# Side-chain substitutions in a minibinder against a Eubacteriales site-specific integrase

The starting design was an 88-residue helical minibinder, set against a largely helical surface of a site-specific integrase from Eubacteriales. All structures and binding effects described here were inferred by computation, not observed in experiments.

Target sequence: MKLKDAIEEWLDELDIEKASKETIRAYTNSLKVFSKYMCDSTKLDNIKAIHIKEFAKFNKERGLKIKTQNGHISIISVLYTYLVDEVIVSKNLGYSVKLVNGNDKKEIEVLPKIKLKH

Starting binder sequence: MFSKEIEELIIEFAKTVDWKNFTEESFDEIWTAAEKLFKERPDKYKKFAKEAEKKAGLENLINDPDRVIVLFNEAAMRAAIKHGISGN

This is the structural model for those sequences.
């Protein structure tokens, strides 16, 4: 199965499940970026975690913020959840990829930063 | 499967997202909103991270808050699809 065909099947399923047109458009736009990056004719069996990691780097190089880069990973994870549920692939590659992060910022910690202002 | 408490949290969060005007830049807005939610509700953060580990087959998510937020935003996107949430 080609990546292009897998995306089309998932988008058709969303339409059948009455997802809003706005929600479908948002996911379509993100997945079109990924599909174009991979080449539409790429077979799912040839897509590995390294390719998704390289896609994240591509988004960084075109100037996307880290949170936006990880947003694309979230959409890929949603696609792959569908593909796993339909037994088209065996695992969700979005879960196996280490995120691109800005490791130097500490916007969230497990514990409060009580003395952050020193 | 998320617990009912966490499922309700995800659905209520998904309802706050403006899916109608969703763009590539909306990922930053959703991320920031999720950060704020978990900063205000650290018990929800811990409970979601624990349940998400089990669901995603991951380990030690509580110490990887960026991954927790990605998984939470994924769950919100799936809830918007499943429940027909178009945003307000």

Two binder helices formed most of the interface. Helix 2 lay against the target stretch from Arg62 to Ile75, mixing aromatic contacts with salt bridges. Helix 4 ran from the target loop around Val97 and Leu99, across Ser74 and Val78, to Tyr27. The binder loop before helix 2 met the target around Glu22 and Ala26, and helix 3 touched target Tyr95. Each trial was compared with the baseline, meaning the best design up to that point.

## Trial 1: Aspartate in place of Glu35

Binder Glu35, on helix 2, formed a salt bridge with target Lys67. Shortening it to aspartate left the ranking about the same, and the baseline stood. Asp35 found no steady partner, and the binder shifted, bringing its Asp28 against target Lys67 while losing some other contacts. The original salt bridge was probably dispensable.

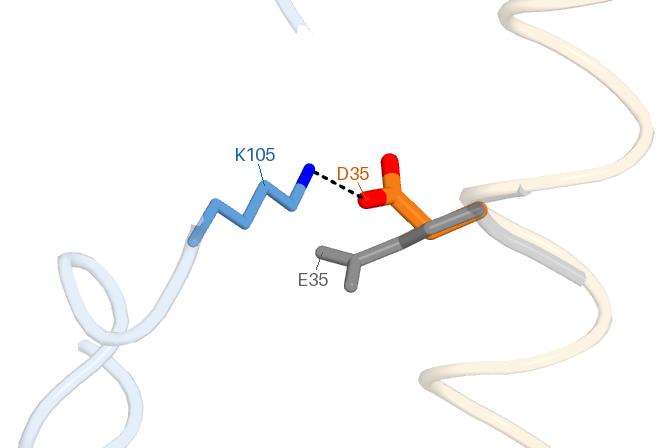
Aspartate (orange) in place of binder Glu35 (gray), with target Lys105 (blue) and the old binder superposed on the new pose. Each close-up shows one of several predicted models, with close polar atoms joined by dashes; some don't hold up in repeat predictions, and the text doesn't count them.

## Trial 2: Methionine in place of Lys20

From the binder's loop, Lys20 touched target Glu22 and hydrogen-bonded through its own backbone to target Arg25. Methionine was disfavored by the calculation and dropped. The binder could no longer be placed reliably, so its contacts are unknown, but a positive charge beside the target's glutamate may have been useful.

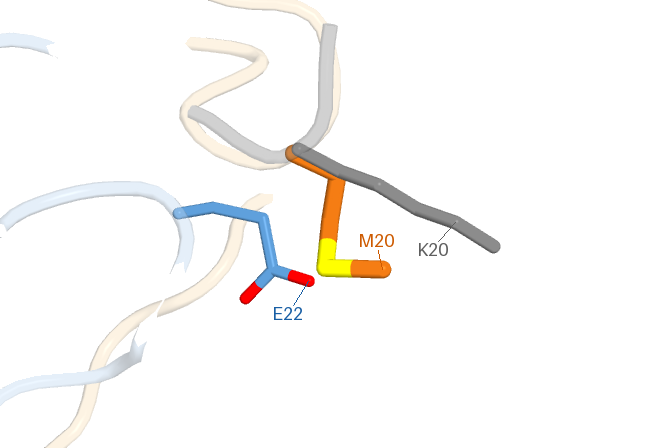
Methionine in place of binder Lys20, with target Glu22.

## Trial 3: Tyrosine in place of Glu24

Binder Glu24, on helix 2, paired with the target's Arg62, hydrogen-bonded to its His72 and touched its Leu64 and Thr68. The tyrosine variant ranked lower and was not kept. Its pose was uncertain, though a bulky neutral ring would plausibly struggle to replace a carboxylate serving both polar partners.

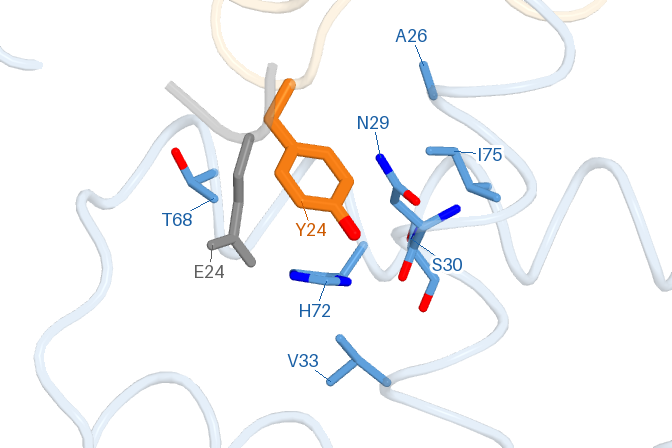
Tyrosine in place of binder Glu24, with target residues including Ser30, Thr68 and His72.

## Trial 4: Tyrosine in place of Glu35

Tyrosine next replaced binder Glu35, the partner of target Lys67. Predicted binding was essentially unchanged, so glutamate stayed. In a shifted pose, the tyrosine hydrogen-bonded to the backbone of target Glu107 and rested against Ile108, while losses elsewhere included the salt bridge from binder Glu24 to target Arg62. Gains and losses may have cancelled.

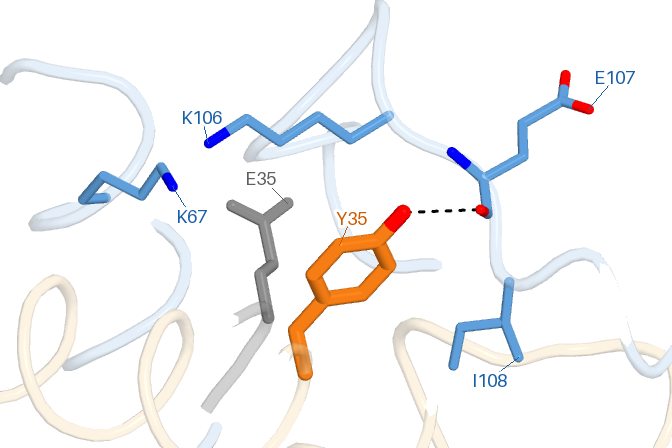
Tyrosine in place of binder Glu35, with target Lys67, Lys106, Glu107 and Ile108.

## Trial 5: Leucine in place of Asn73

Binder Asn73, on helix 4, had no steady contact with the target. With leucine there, the design ranked far higher and became the baseline.

Leu73 only grazed target Ser74, which hardly explains so large a gain. New contacts appeared elsewhere, with binder Trp19, Asp28 and Val70 meeting target Tyr27, Lys67 and Ile73, respectively. Leucine is more hydrophobic than asparagine and a better helix former, so it may have steadied helix 4 and the surrounding binding face.

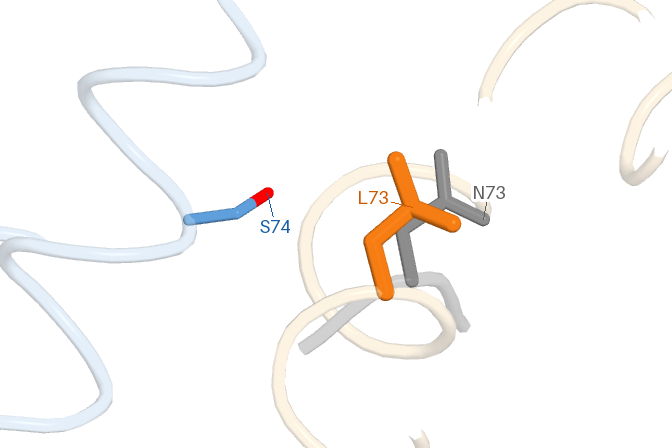
Leucine in place of binder Asn73, with target Ser74.

## Trial 6: Alanine in place of Arg67

Early in helix 4, binder Arg67 hydrogen-bonded to the target backbone at Gly94 and Val97 and lay against Leu99. Trimming it to alanine was predicted to destabilize the complex greatly, and arginine was retained. No dependable pose emerged. A methyl group was presumably too short to reach this stretch of the target.

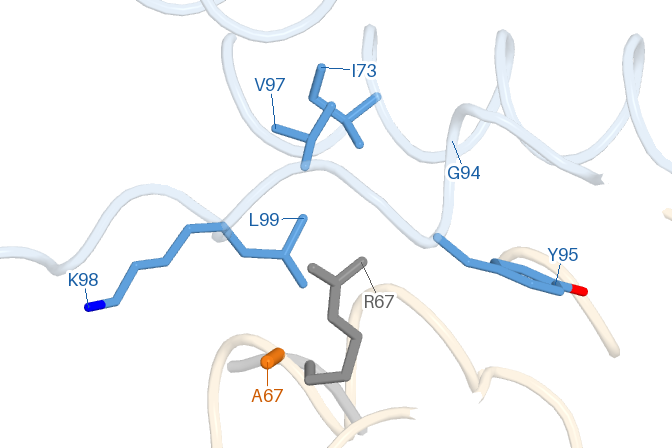
Alanine in place of binder Arg67, with target residues including Gly94, Val97 and Leu99.

## Trial 7: Methionine in place of Glu24

In the baseline, binder Glu24 still engaged target Arg62, Leu64 and His72. The methionine variant was expected to be a much weaker binder and was discarded. Its placement was unresolved. Since a flexible neutral chain had now lost ground, as the ring had, the carboxylate itself seemed to matter.

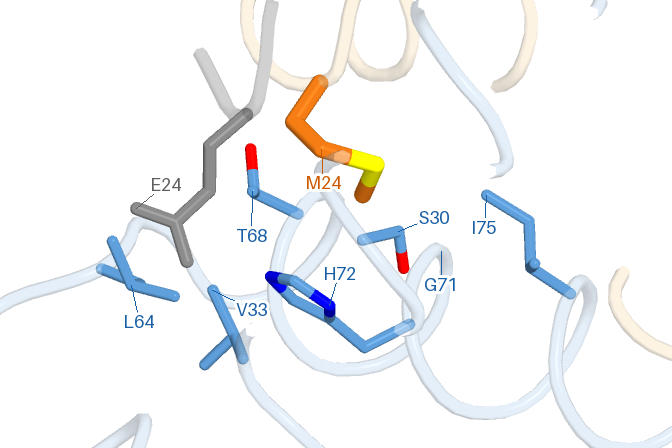
Methionine in place of binder Glu24, with target residues including Leu64, Thr68 and His72.

## Trial 8: Methionine in place of Leu71

Binder Leu71, on helix 4, rested against target Tyr95. Predicted binding was weaker with methionine, so leucine stayed. Met71 touched the same tyrosine, leaving no lost contact to blame. Perhaps branched leucine fitted more snugly and had less flexibility to give up.

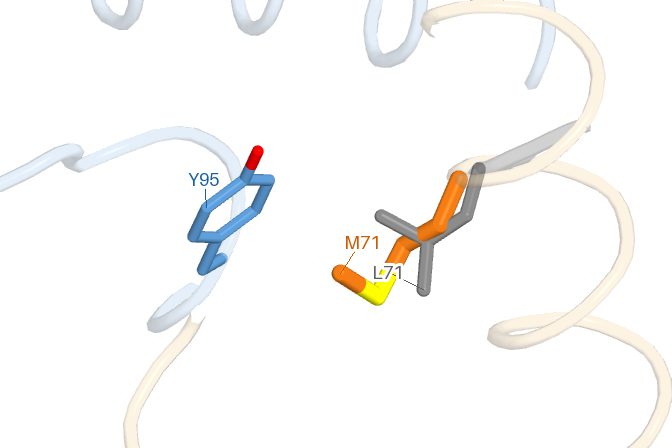
Methionine in place of binder Leu71, with target Tyr95.

## Trial 9: Phenylalanine in place of Met77

Further along helix 4, binder Met77 sat among target Tyr27, Ser74, Ile75 and Val78, its backbone hydrogen-bonded to that tyrosine. The calculation favored phenylalanine, which joined Leu73 in the baseline. Phe77 kept the same partners, and binder Trp19 gained a contact with target Ala26. A broad, rigid ring probably filled this largely hydrophobic site more completely.

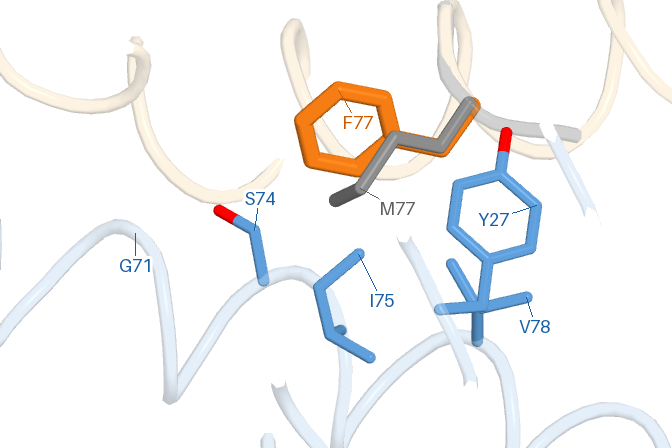
Phenylalanine in place of binder Met77, with target Tyr27, Gly71, Ser74, Ile75 and Val78.

## Trial 10: Glutamine in place of Arg67

Binder Arg67, still bonded to the backbone of target Gly94 and Val97 and touching Leu99, was changed to glutamine. The variant ranked about level with the baseline and was not adopted. Gln67 merely brushed target Gly94, Tyr95, Val97 and Leu99. Set beside the alanine result on the earlier baseline, this suggested that a reasonably long polar chain sufficed, even without arginine's charge or hydrogen bonds.

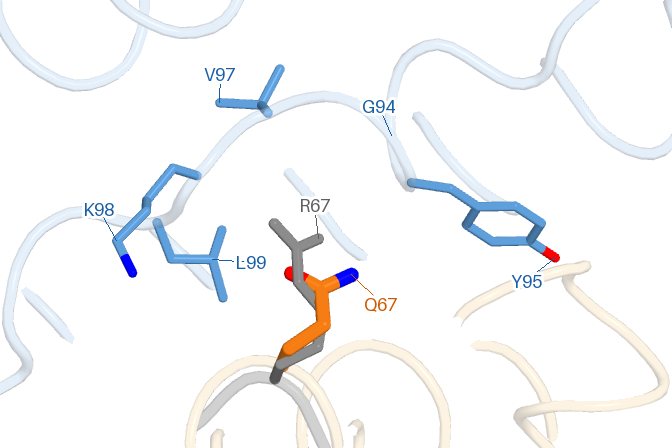
Glutamine in place of binder Arg67, with target Gly94, Tyr95, Val97, Lys98 and Leu99.

## Trial 11: Arginine in place of Leu71

Arginine was tried at binder Leu71, the neighbor of target Tyr95. The design ranked lower and was set aside. Like methionine, arginine preserved the tyrosine contact, so the contacts again offered no explanation. Both results were consistent with a preference for a compact hydrophobic group over a long, mobile one.

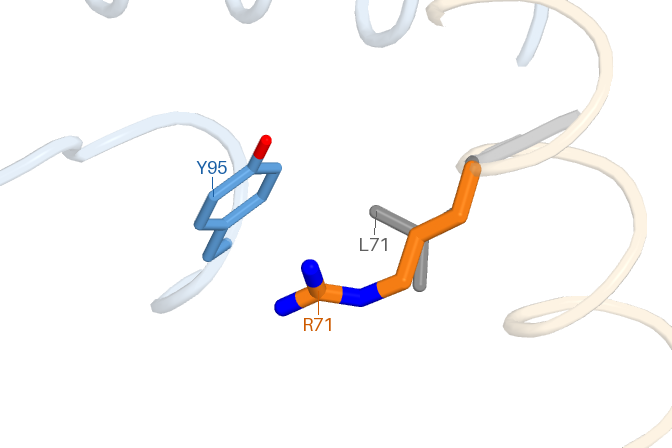
Arginine in place of binder Leu71, with target Tyr95.

## Trial 12: Glutamine in place of Phe27

Binder Phe27 projected from helix 2 onto target Ser30, Thr68, Gly71, His72 and Ile75. Glutamine was strongly disfavored by the calculation, and the baseline held. The modelled arrangement was too uncertain to interpret. Glycine leaves a hollow on a helix surface, and a flat ring likely covered the one at target Gly71 much better than a polar amide could.

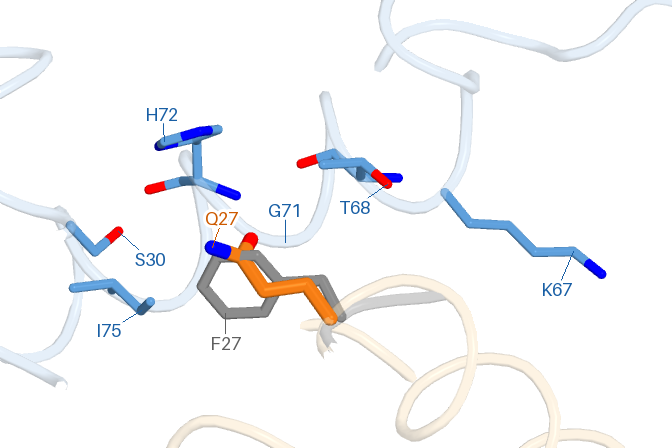
Glutamine in place of binder Phe27, with target residues including Thr68, Gly71, His72 and Ile75.

## Trial 13: Leucine in place of Phe77

Binder Phe77 occupied the site lined by target Tyr27, Ser74, Ile75 and Val78. With leucine, predicted binding was far weaker, and phenylalanine remained. Leu77 kept all these partners and the backbone hydrogen bond, and binder Arg78 even gained a salt bridge to target Asp85, so the contacts did not account for the drop. Leucine may have lacked the reach and surface area to fill the site.

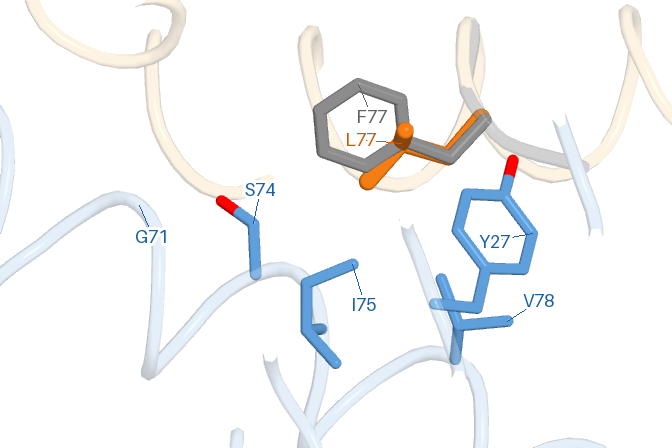
Leucine in place of binder Phe77, with target Tyr27, Gly71, Ser74, Ile75 and Val78.

## Trial 14: Phenylalanine in place of Trp31

On helix 2, binder Trp31 leaned against target Lys67 and Asn70. The substitution to phenylalanine was predicted to stabilize the complex and was carried into the baseline. Phe31 touched the same residues, while binder Phe77 lost its contact with target Val78. Nothing there clearly explains the gain, although the smaller ring may have been easier to accommodate.

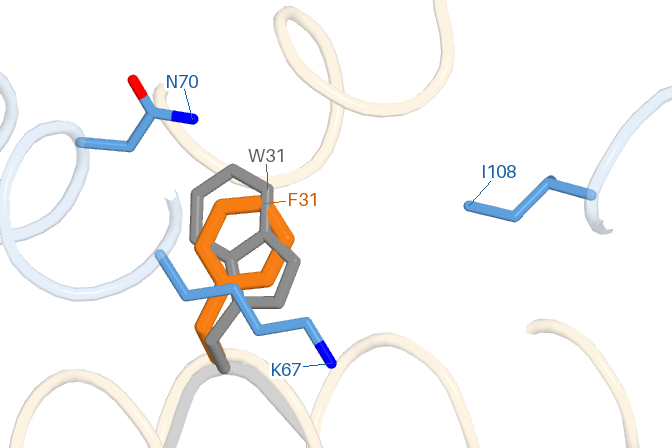
Phenylalanine in place of binder Trp31, with target Lys67, Asn70 and Ile108.

## Trial 15: Phenylalanine in place of Glu74

Midway along helix 4, binder Glu74 hydrogen-bonded to target Thr81 and Tyr95 and also touched Ser77 and Val78. The phenylalanine variant ranked far lower and was rejected. It gave no trustworthy model of the complex. The likely cost was a pair of target hydroxyls left without their acceptor, perhaps compounded by crowding from the ring.

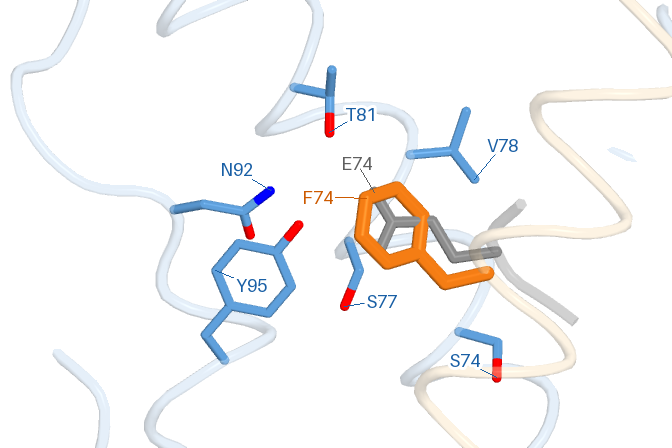
Phenylalanine in place of binder Glu74, with target residues including Ser77, Val78, Thr81 and Tyr95.

## Trial 16: Tryptophan in place of Phe27

Binder Phe27, covering the target patch around Gly71, was enlarged to tryptophan. The calculation showed no clear preference, so phenylalanine stayed. Trp27 kept target Thr68, Gly71 and Ile75 and reached Ser74, but left Ser30 and His72. Among other adjustments, binder Phe77 lost its contact with target Ser74 and its hydrogen bond to target Tyr27, while binder Asp28 regained target Lys65. The patch apparently accepted either ring, with the extra bulk only redistributing contacts.

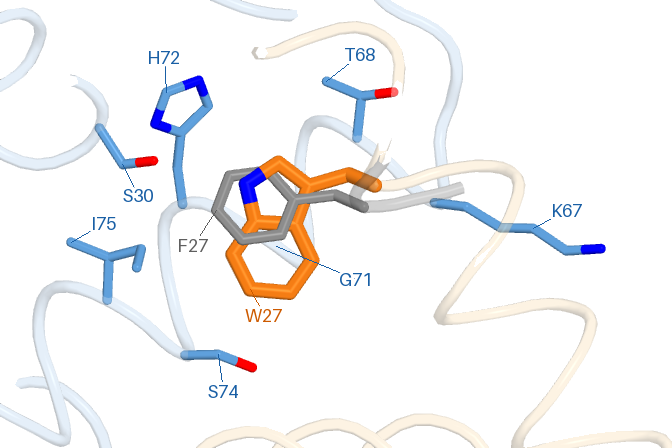
Tryptophan in place of binder Phe27, with target residues including Thr68, Gly71, Ser74 and Ile75.

## Trial 17: Leucine in place of Arg78

Binder Arg78, on helix 4, lay across target Val78 and Thr81. The leucine variant was expected to bind about equally well, and the baseline was kept. Leu78 made the same contacts, and binder Phe77 recovered target Val78. Arginine had probably contributed mainly through its aliphatic stem, which leucine could mimic.

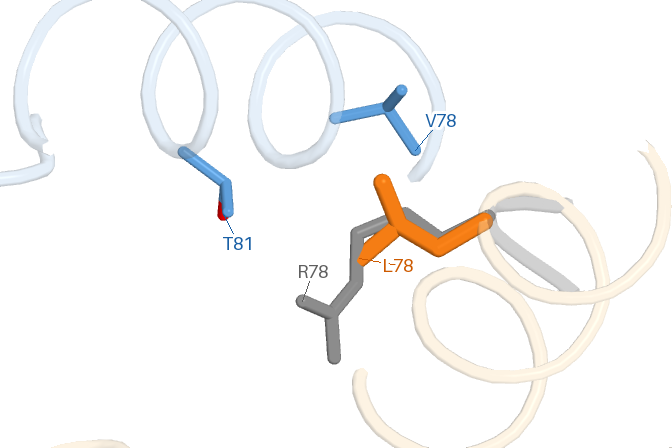
Leucine in place of binder Arg78, with target Val78 and Thr81.

## The final design and what the target wants

The best design came from trial 14 and ranked far higher than the start, with a confidently predicted interface. It carried phenylalanine in place of Trp31, leucine in place of Asn73 and phenylalanine in place of Met77.

Final binder sequence: MFSKEIEELIIEFAKTVDWKNFTEESFDEIFTAAEKLFKERPDKYKKFAKEAEKKAGLENLINDPDRVIVLFLEAAFRAAIKHGISGN

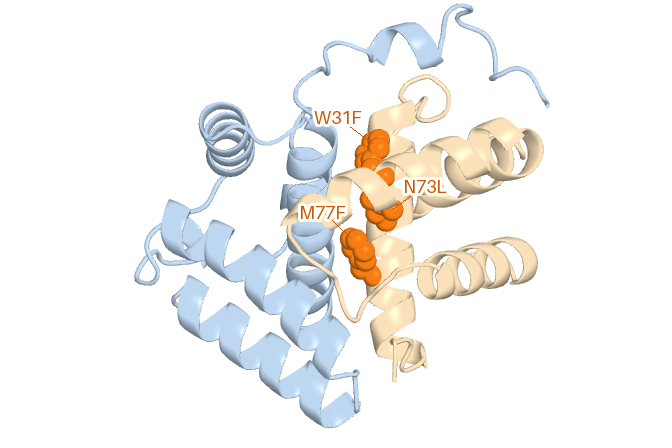
The whole final complex, with the target pale blue, the binder pale orange and the side chains that differ from the start as orange spheres.

The predictions favor a binder that sets aromatic rings around target Ile75, with phenylalanine or tryptophan at binder position 27 and phenylalanine at 77. They also favor phenylalanine over tryptophan at binder position 31, leucine at 71 against target Tyr95, and leucine at binder position 73, where the large benefit seemed indirect.

Around this hydrophobic center, the predictions favor matched polar groups: binder Glu24 facing target Arg62 and His72, binder Glu74 facing target Thr81 and Tyr95, and binder Lys20 beside target Glu22. Binder position 67 did comparably with arginine or glutamine, and positions 35 and 78 tolerated the substitutions tried. On this evidence, the binder changes to avoid are hydrophobic replacements for Lys20, Glu24 or Glu74, a polar amide at 27, truncation at 67, long flexible chains at 71 and leucine at 77.